The target is a putative addiction module antidote protein from Pasteurellaceae.

Target sequence: MKFIEYDAAKYLTDEETIAFYLTDALENGSEAEFLLALKNVAKARGMTQLAKDSGVPRESLYKTLSGESKPRFETITKIVNALGVNLAFTPRSTSI

Starting nanobody, numbered sequentially along its chain: QVQLVESGGGLVQAGGSLRLSCAASGYDVSFLNTGWFRQAPGKEREGVAAMIVLAGSTLYADSVKGRFTISRDKGKNTVYLQMDSLKPEDTATYYCAAVRLTRPASEFDHWGQGTQVTVSS

In silico complex, binder last:
Amino acid sequence: MKFIEYDAAKYLTDEETIAFYLTDALENGSEAEFLLALKNVAKARGMTQLAKDSGVPRESLYKTLSGESKPRFETITKIVNALGVNLAFTPRSTSI
Amino acid sequence: QVQLVESGGGLVQAGGSLRLSCAASGYDVSFLNTGWFRQAPGKEREGVAAMIVLAGSTLYADSVKGRFTISRDKGKNTVYLQMDSLKPEDTATYYCAAVRLTRPASEFDHWGQGTQVTVSS
């Protein structure tokens, strides 16, 4: 019995949900997990449409999100801005 | 990493109720897809209930719909399974499971130790 059939991309359709999802990956995941989260959001938007909206060529977008290259911060910010969300920083708690 | 500890199992008569708890540590349950699975002796593990965060929804196996309710308490970082109108067929070891939102929900990779539920007729 298939209990759960779930594709995160199906639900990453509005800016509030996208921001929630990316924030979790950024704060709680590795760099690789953040890039995976961006890839899932890009899949929801469609790579062709995201390329148009971000100004990042489709081939470069694919390489960045697959991990084939180390992304420049400029590329990350273009993708994030095209998704309709902002990068934000929260203070880190220390245990010392 | 994510650690899950179940409690609340026990022996109960048919028609009775139990509430299972799954205390999570090492991660905020608000950012986890969570679920309850069960396995009876000689049977395959089966999904019982799940909470899918991005969908804002809960899922239930047909055999438990209307009798079981999954919920969570963010303040206690705990997931619950309320089990009502219990039947002998519900006898099993119940496991809490979780997966981060960036992973496929079908790939639950964090599991508790299990808690036994026995329903007598």

Every structure and outcome described here is computed, and none is measured.

Does L54->W confer better predicted recognition of the target? The binder's L54, in CDR2, nestles among the target's Y6, A8, L12 and Y21. No, predicted recognition worsens. The design has no reliable bound pose, so it is only an inference that tryptophan's double ring is too bulky here. The starting sequence remains the parent, the design on which the next swap is made.

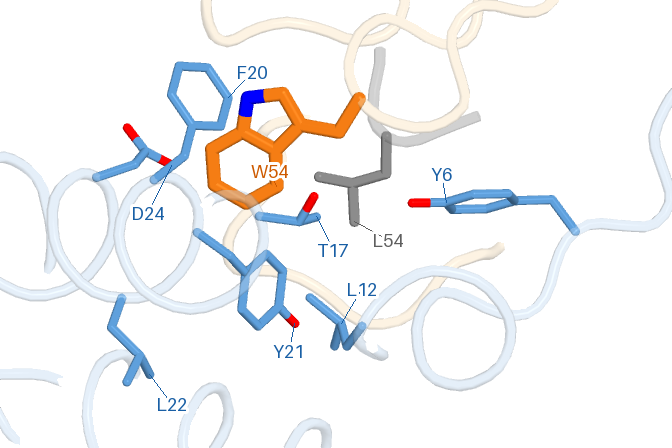
L54->W is laid onto the parent's pose, with the old side chain gray, the new one orange and target residues, including Y6, L12, F20 and Y21, blue. Only one of the repeated predictions is pictured each time, with dashes for its possible hydrogen bonds; the text goes by what most predictions agree on, which may be fewer bonds.

If the binder carried R100->H, would its modelled binding get stronger? R100, in CDR3, forms a salt bridge with the target's E33. No, it is predicted to weaken instead. No dependable pose emerges, but histidine is shorter than arginine and mostly uncharged, so it is probably a poor partner for the glutamate.

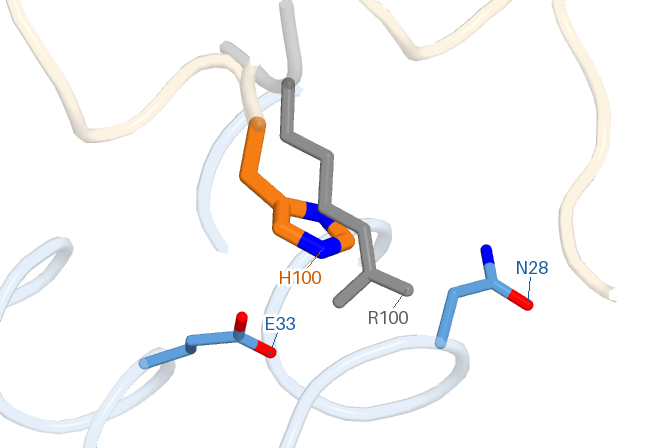
R100->H is shown beside the target's N28 and E33.

Is I52->V predicted to make the binder less effective? Its I52, in CDR2, rests against the target's I4 and Y6. No, it comes out about equally effective, and the parent stays. Valine touches the same two residues, while the binder's F37 picks up the target's M1. A slightly smaller hydrophobic side chain seems to suffice.

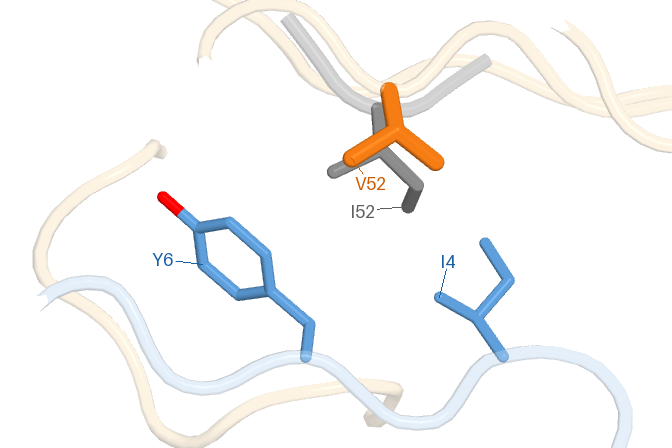
I52->V is shown with the target's I4 and Y6.

Is predicted binding tighter or looser after F31->Y? The binder's F31, in CDR1, lies against the target's F20 and D24. The prediction is tighter, and this design becomes the parent. Tyrosine keeps both contacts. Its hydroxyl may suit the polar surroundings of the aspartate, but no new hydrogen bond appears to explain the gain.

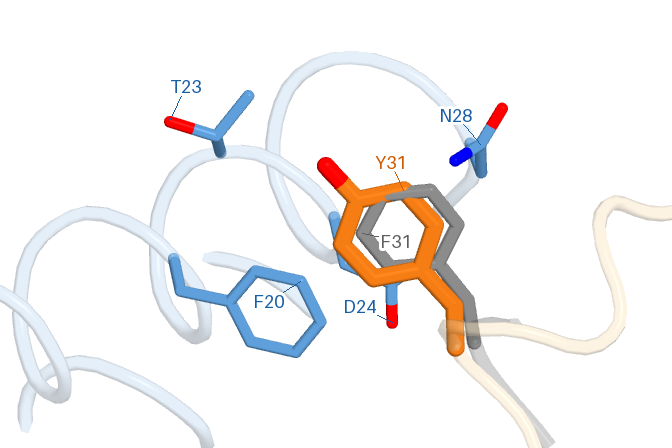
F31->Y is shown near the target's F20, T23, D24 and N28.

Does T102->V improve computed recognition? In the parent, T102 of CDR3 touches the target's Y21. Yes, computed recognition improves, and the swap is carried forward. Valine now meets the target's L36 and A37, and the binder's L54 gains contact with the target's F20. Trading a hydroxyl for a methyl preserves the shape and probably fits this hydrophobic patch better.

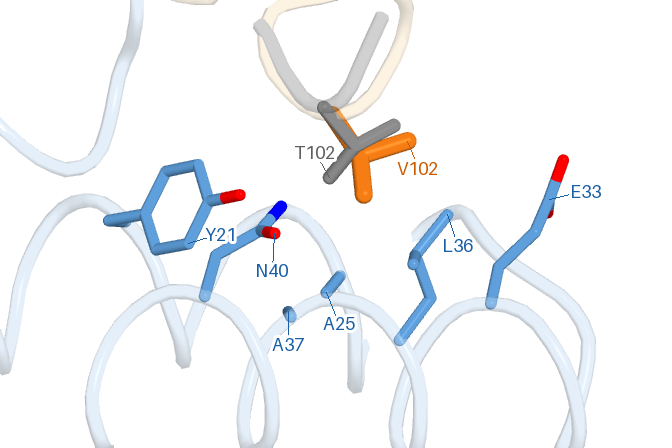
T102->V is shown among target residues including Y21, L36 and A37.

If the binder carried F108->S, would binding be expected to strengthen? F108, in CDR3, presses against the target's I4. No, it is expected to become far weaker. The design cannot be placed on the target with confidence. Small, polar serine presumably cannot replace the ring's hydrophobic surface, and the ring may also help support the loop.

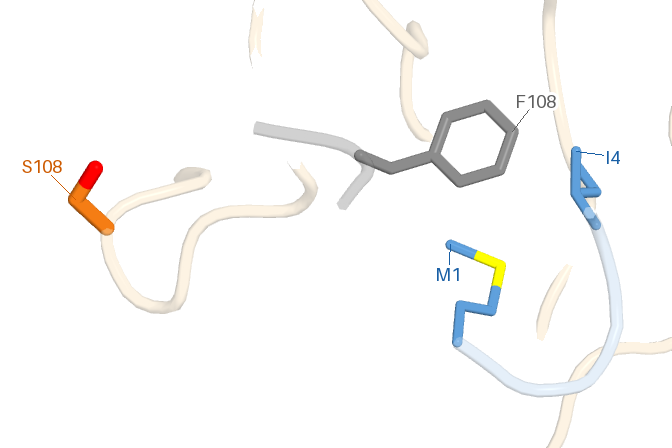
F108->S is laid onto the parent's pose beside the target's M1 and I4.

Does Y27->R render the binder less effective in the prediction? Y27, in CDR1, hydrogen-bonds to the target's D24 and leans on its N28. Yes, the design is predicted to be less effective. Arginine still touches N28 and bonds to its backbone, but the bond to D24 is gone. A positive charge near an aspartate does not guarantee a salt bridge, and the flexible chain may fit less well than a flat ring.

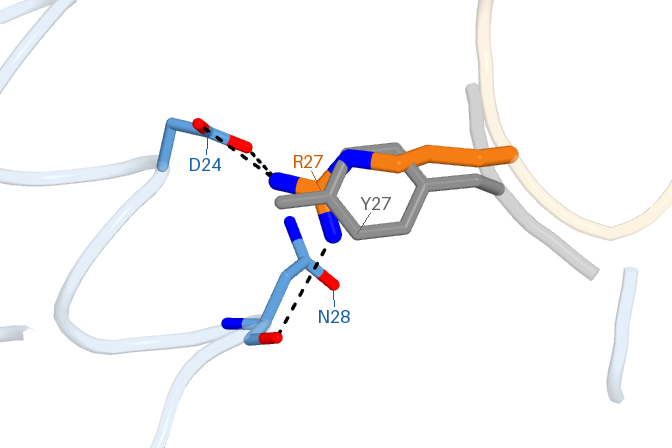
Y27->R is shown with the target's D24 and N28.

Is modelled binding tighter or looser after L59->P? The binder's L59, in CDR2, contacts the target's I4. Neither, really: the prediction is about the same, and the swap is not kept. Proline touches the target's neighbouring F3 instead, so one hydrophobic contact may simply stand in for another.

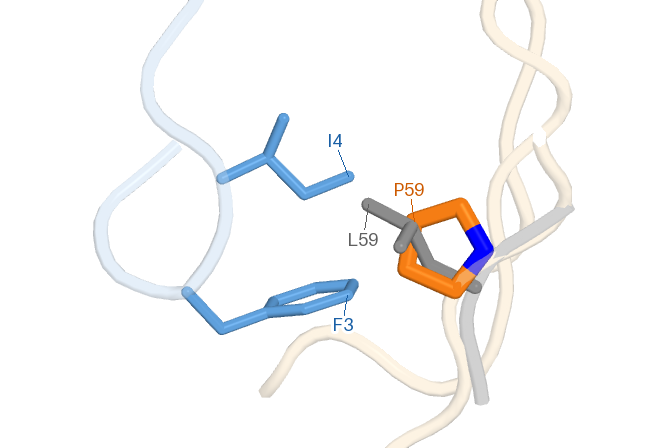
L59->P is shown beside the target's F3 and I4.

Does I52->T confer improved predicted recognition? The parent's I52 sits against the target's I4 and Y6. No, predicted recognition worsens. Threonine reaches both residues, so the contacts alone do not explain the loss. Since valine has nearly the same shape and is tolerated, the likely cost is a polar hydroxyl in a hydrophobic spot.

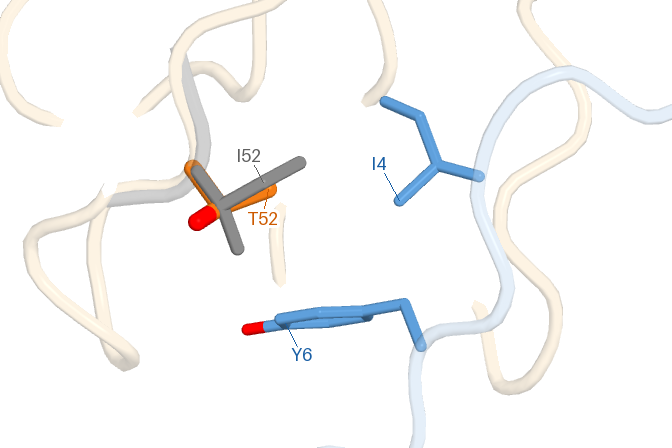
I52->T is shown next to the target's I4 and Y6.

If the binder carried Y27->Q, would computed binding get stronger? The tyrosine being replaced bonds to the target's D24 and rests on its N28. No, computed binding weakens. Glutamine preserves both interactions. Elsewhere, the binder's R100 gains a hydrogen bond to the backbone of the target's N28, and the binder's L54 loses the target's F20. Bonding to the aspartate is apparently not enough, which suggests that the ring matters too.

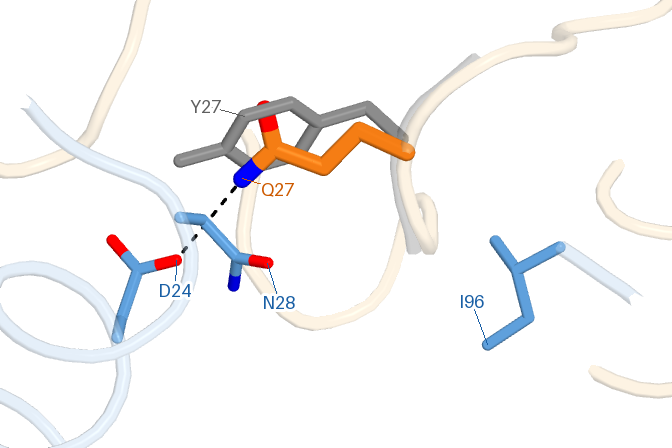
Y27->Q is shown with the target's D24, N28 and I96.

Is L54->M expected to leave the binder less effective? In the current parent, L54 is surrounded by the target's Y6, A8, Y11, F20 and Y21. Yes, it is expected to bind less well. Methionine adds the target's L12 and T17 but gives up F20. Touching more residues need not mean fitting better, and branched leucine probably fills this pocket more snugly than a flexible, unbranched chain.

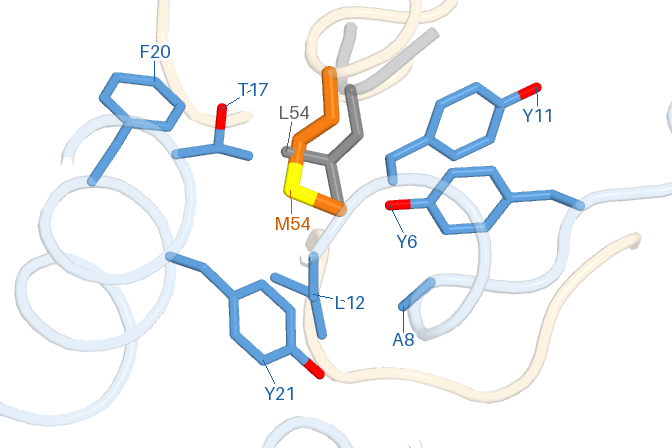
L54->M is shown among the target's Y6, A8, Y11, L12, T17, F20 and Y21.

Is predicted binding tighter or looser after V102->F? The parent's V102 lies on the target's L36 and A37. The prediction is looser. The pose shifts, and phenylalanine meets the target's Y21, D24, A25, N28, G29 and E33. New contacts form, including a salt bridge from the binder's R100 to the target's D24, but the binder's Y27, Y31 and I52 lose their packing against the target's N28, D24 and I4, respectively. The ring is probably too large to fit without unsettling the rest of the interface.

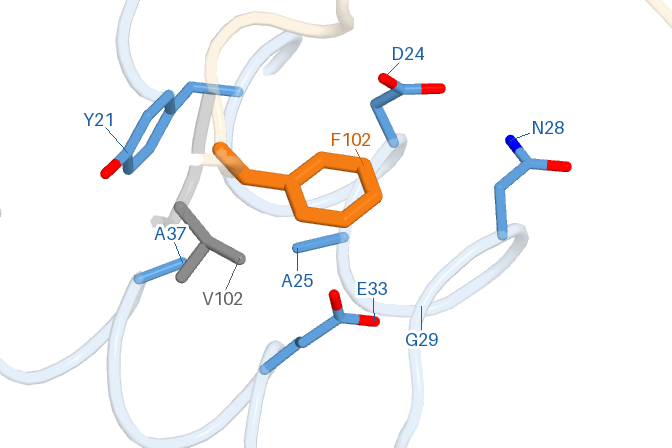
V102->F is shown with target residues including Y21, D24, A25, E33 and A37.

Does R100->L improve modelled recognition? The binder's R100 pairs its positive charge with the target's E33. No, modelled recognition becomes far worse. Leucine only grazes E33. The binder's L101 also loses the target's F20, although its V102 gains a backbone hydrogen bond to the target's N40. Together with the histidine design, this points to a need for a long, positively charged side chain here.

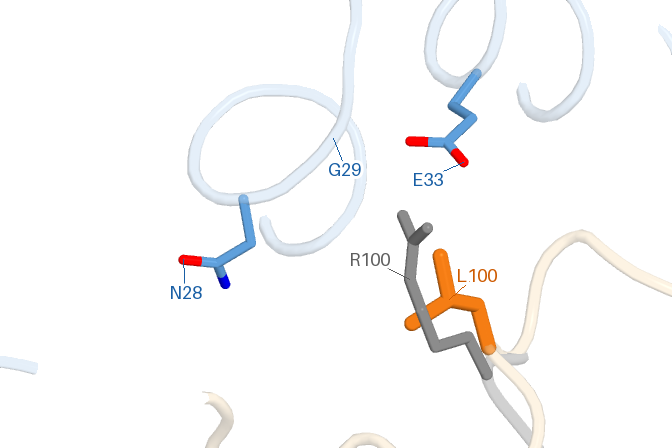
R100->L is shown near the target's N28, G29 and E33.

If the binder carried Y27->L, would its predicted binding strengthen? Y27 supplies a hydrogen bond to the target's D24 and a contact with its N28. No, it is predicted to weaken. Leucine retains only the N28 contact. The binder's R100 gains a salt bridge to the target's D24 and engages N28 as well, while the binder's L54 parts from the target's F20. Arginine, glutamine and leucine all fall short, plausibly because none combines a flat ring with a hydrogen-bonding tip.

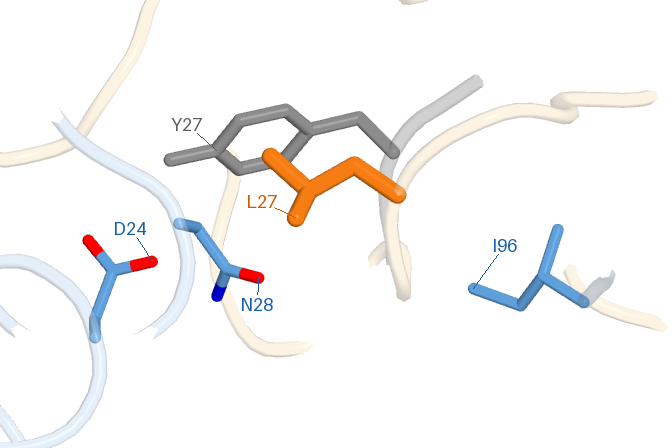
Y27->L is shown beside the target's D24, N28 and I96.

Is R103->S computed to make the binder less effective? R103, in CDR3, just brushes the target's Y6. No, the design is computed to be more effective, and it becomes the parent. Serine makes no lasting contact with the target, but the interface rearranges. The binder's N33, I52 and V102 gain the target's Y6, Y11 and Y21, respectively. Meanwhile the binder's I52 and L54 leave the target's Y6, and its L59 leaves the target's I4. The benefit looks indirect: removing a long, charged side chain may let the loop settle better.

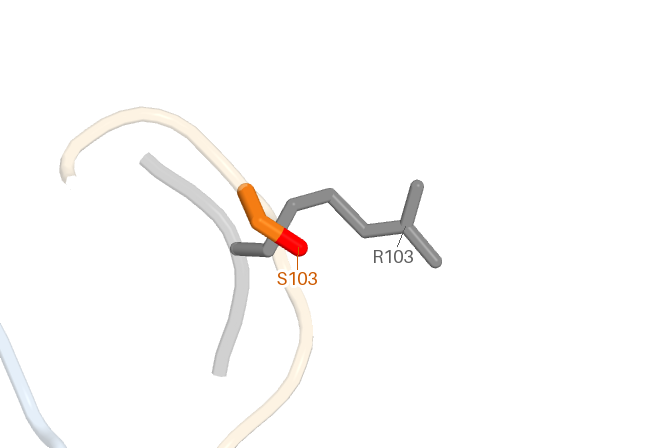
R103->S is shown with no target residue close enough to be drawn.

Is modelled binding tighter or looser after L54->F? The parent's L54 now touches the target's A8, Y11, F20 and Y21. It is predicted to be much looser. Phenylalanine loses A8 and adds the target's Y6, L12 and T17, while the binder's L101 and P104 lose the target's Y21 and L36, respectively. The ring may prop the surfaces apart. With tryptophan and methionine also faring worse, the pocket seems to select for leucine's size and shape.

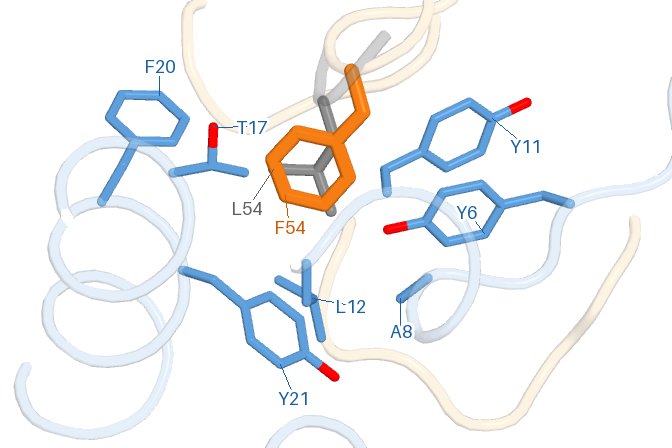
L54->F is shown among target residues including Y6, A8, Y11, F20 and Y21.

Does L101->V confer better computed recognition? L101, in CDR3, hydrogen-bonds through its backbone to the target's Y6 and lies against the target's F20 and Y21. No, computed recognition worsens. Valine keeps the bond and Y21 but loses F20, and the binder's I52 moves from the target's Y11 to Y6. Valine is probably too short to span both aromatic rings.

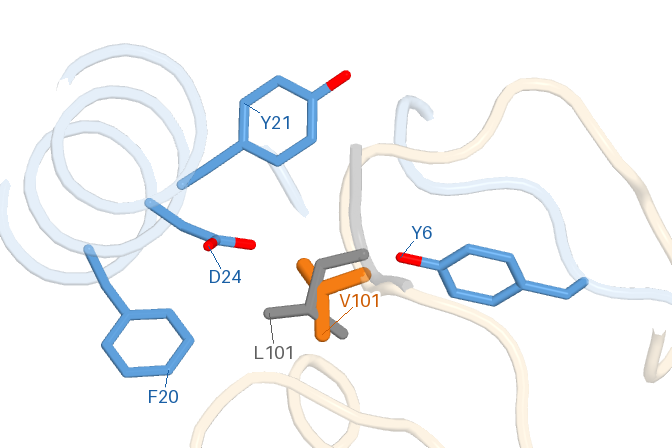
L101->V is shown with the target's Y6, F20, Y21 and D24.

If the binder carried N33->D, would binding be expected to get stronger? N33, in CDR1, rests against the target's Y6. No, it is expected to weaken. Aspartate hardly reaches Y6, and the backbone hydrogen bond between that residue and the binder's S106 disappears. The binder's V102 also trades the target's D24 for E33, L36 and A37. Since the shape barely changes, the added negative charge is the likely cause.

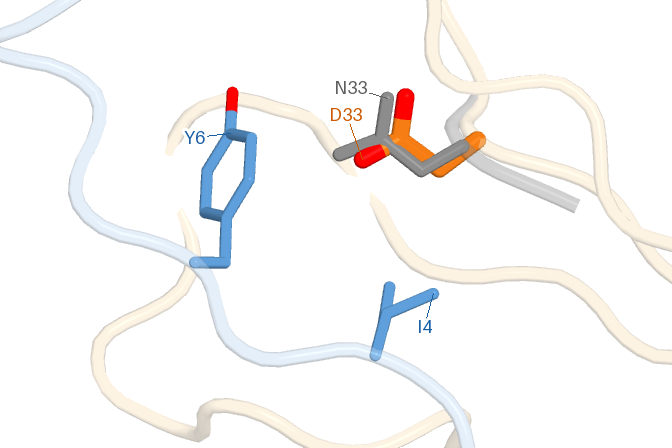
N33->D is shown beside the target's I4 and Y6.

The best design overall carries F31->Y, T102->V and R103->S. It is predicted to bind far better than the starting nanobody, and its interface is modelled with confidence.

Final sequence: QVQLVESGGGLVQAGGSLRLSCAASGYDVSYLNTGWFRQAPGKEREGVAAMIVLAGSTLYADSVKGRFTISRDKGKNTVYLQMDSLKPEDTATYYCAAVRLVSPASEFDHWGQGTQVTVSS

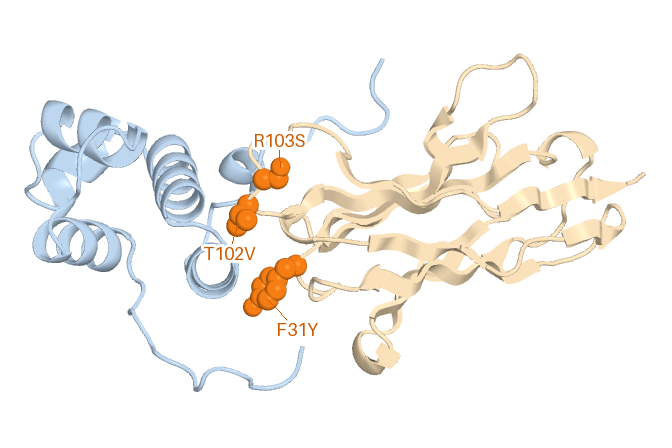
The whole final complex is shown with the target pale blue, the binder pale orange and the swapped side chains Y31, V102 and S103 as orange spheres.

Against this target, the predictions favor closely sized hydrophobic side chains around the target's F20 and Y21. On the binder, that means leucine at 54 and 101, each touching both rings, and a compact valine at 102, which ends up against the target's Y21, D24 and A25. A second hydrophobic patch, the target's F3 and I4, is covered by the binder's F37, A50, I52, L59 and F108. Here the predictions favor keeping the ring at 108 and either isoleucine or valine at 52, while 59 tolerates proline.

For the polar contacts, they favor arginine at binder position 100 to pair with the target's E33, and tyrosines at 27 and 31 beside the target's D24. The target's Y6 is held by backbone hydrogen bonds from the binder's L101 and S106, with a neutral asparagine preferred at binder position 33. At 103, which scarcely meets the target, serine does better than arginine.

The predictions disfavor large rings at 54 or 102, methionine at 54, a shorter side chain at 101, polar replacements at 52 or 108, and a negative charge at 33. They also argue against giving up the tyrosine at 27 or the positive charge at 100, even when new contacts appear elsewhere.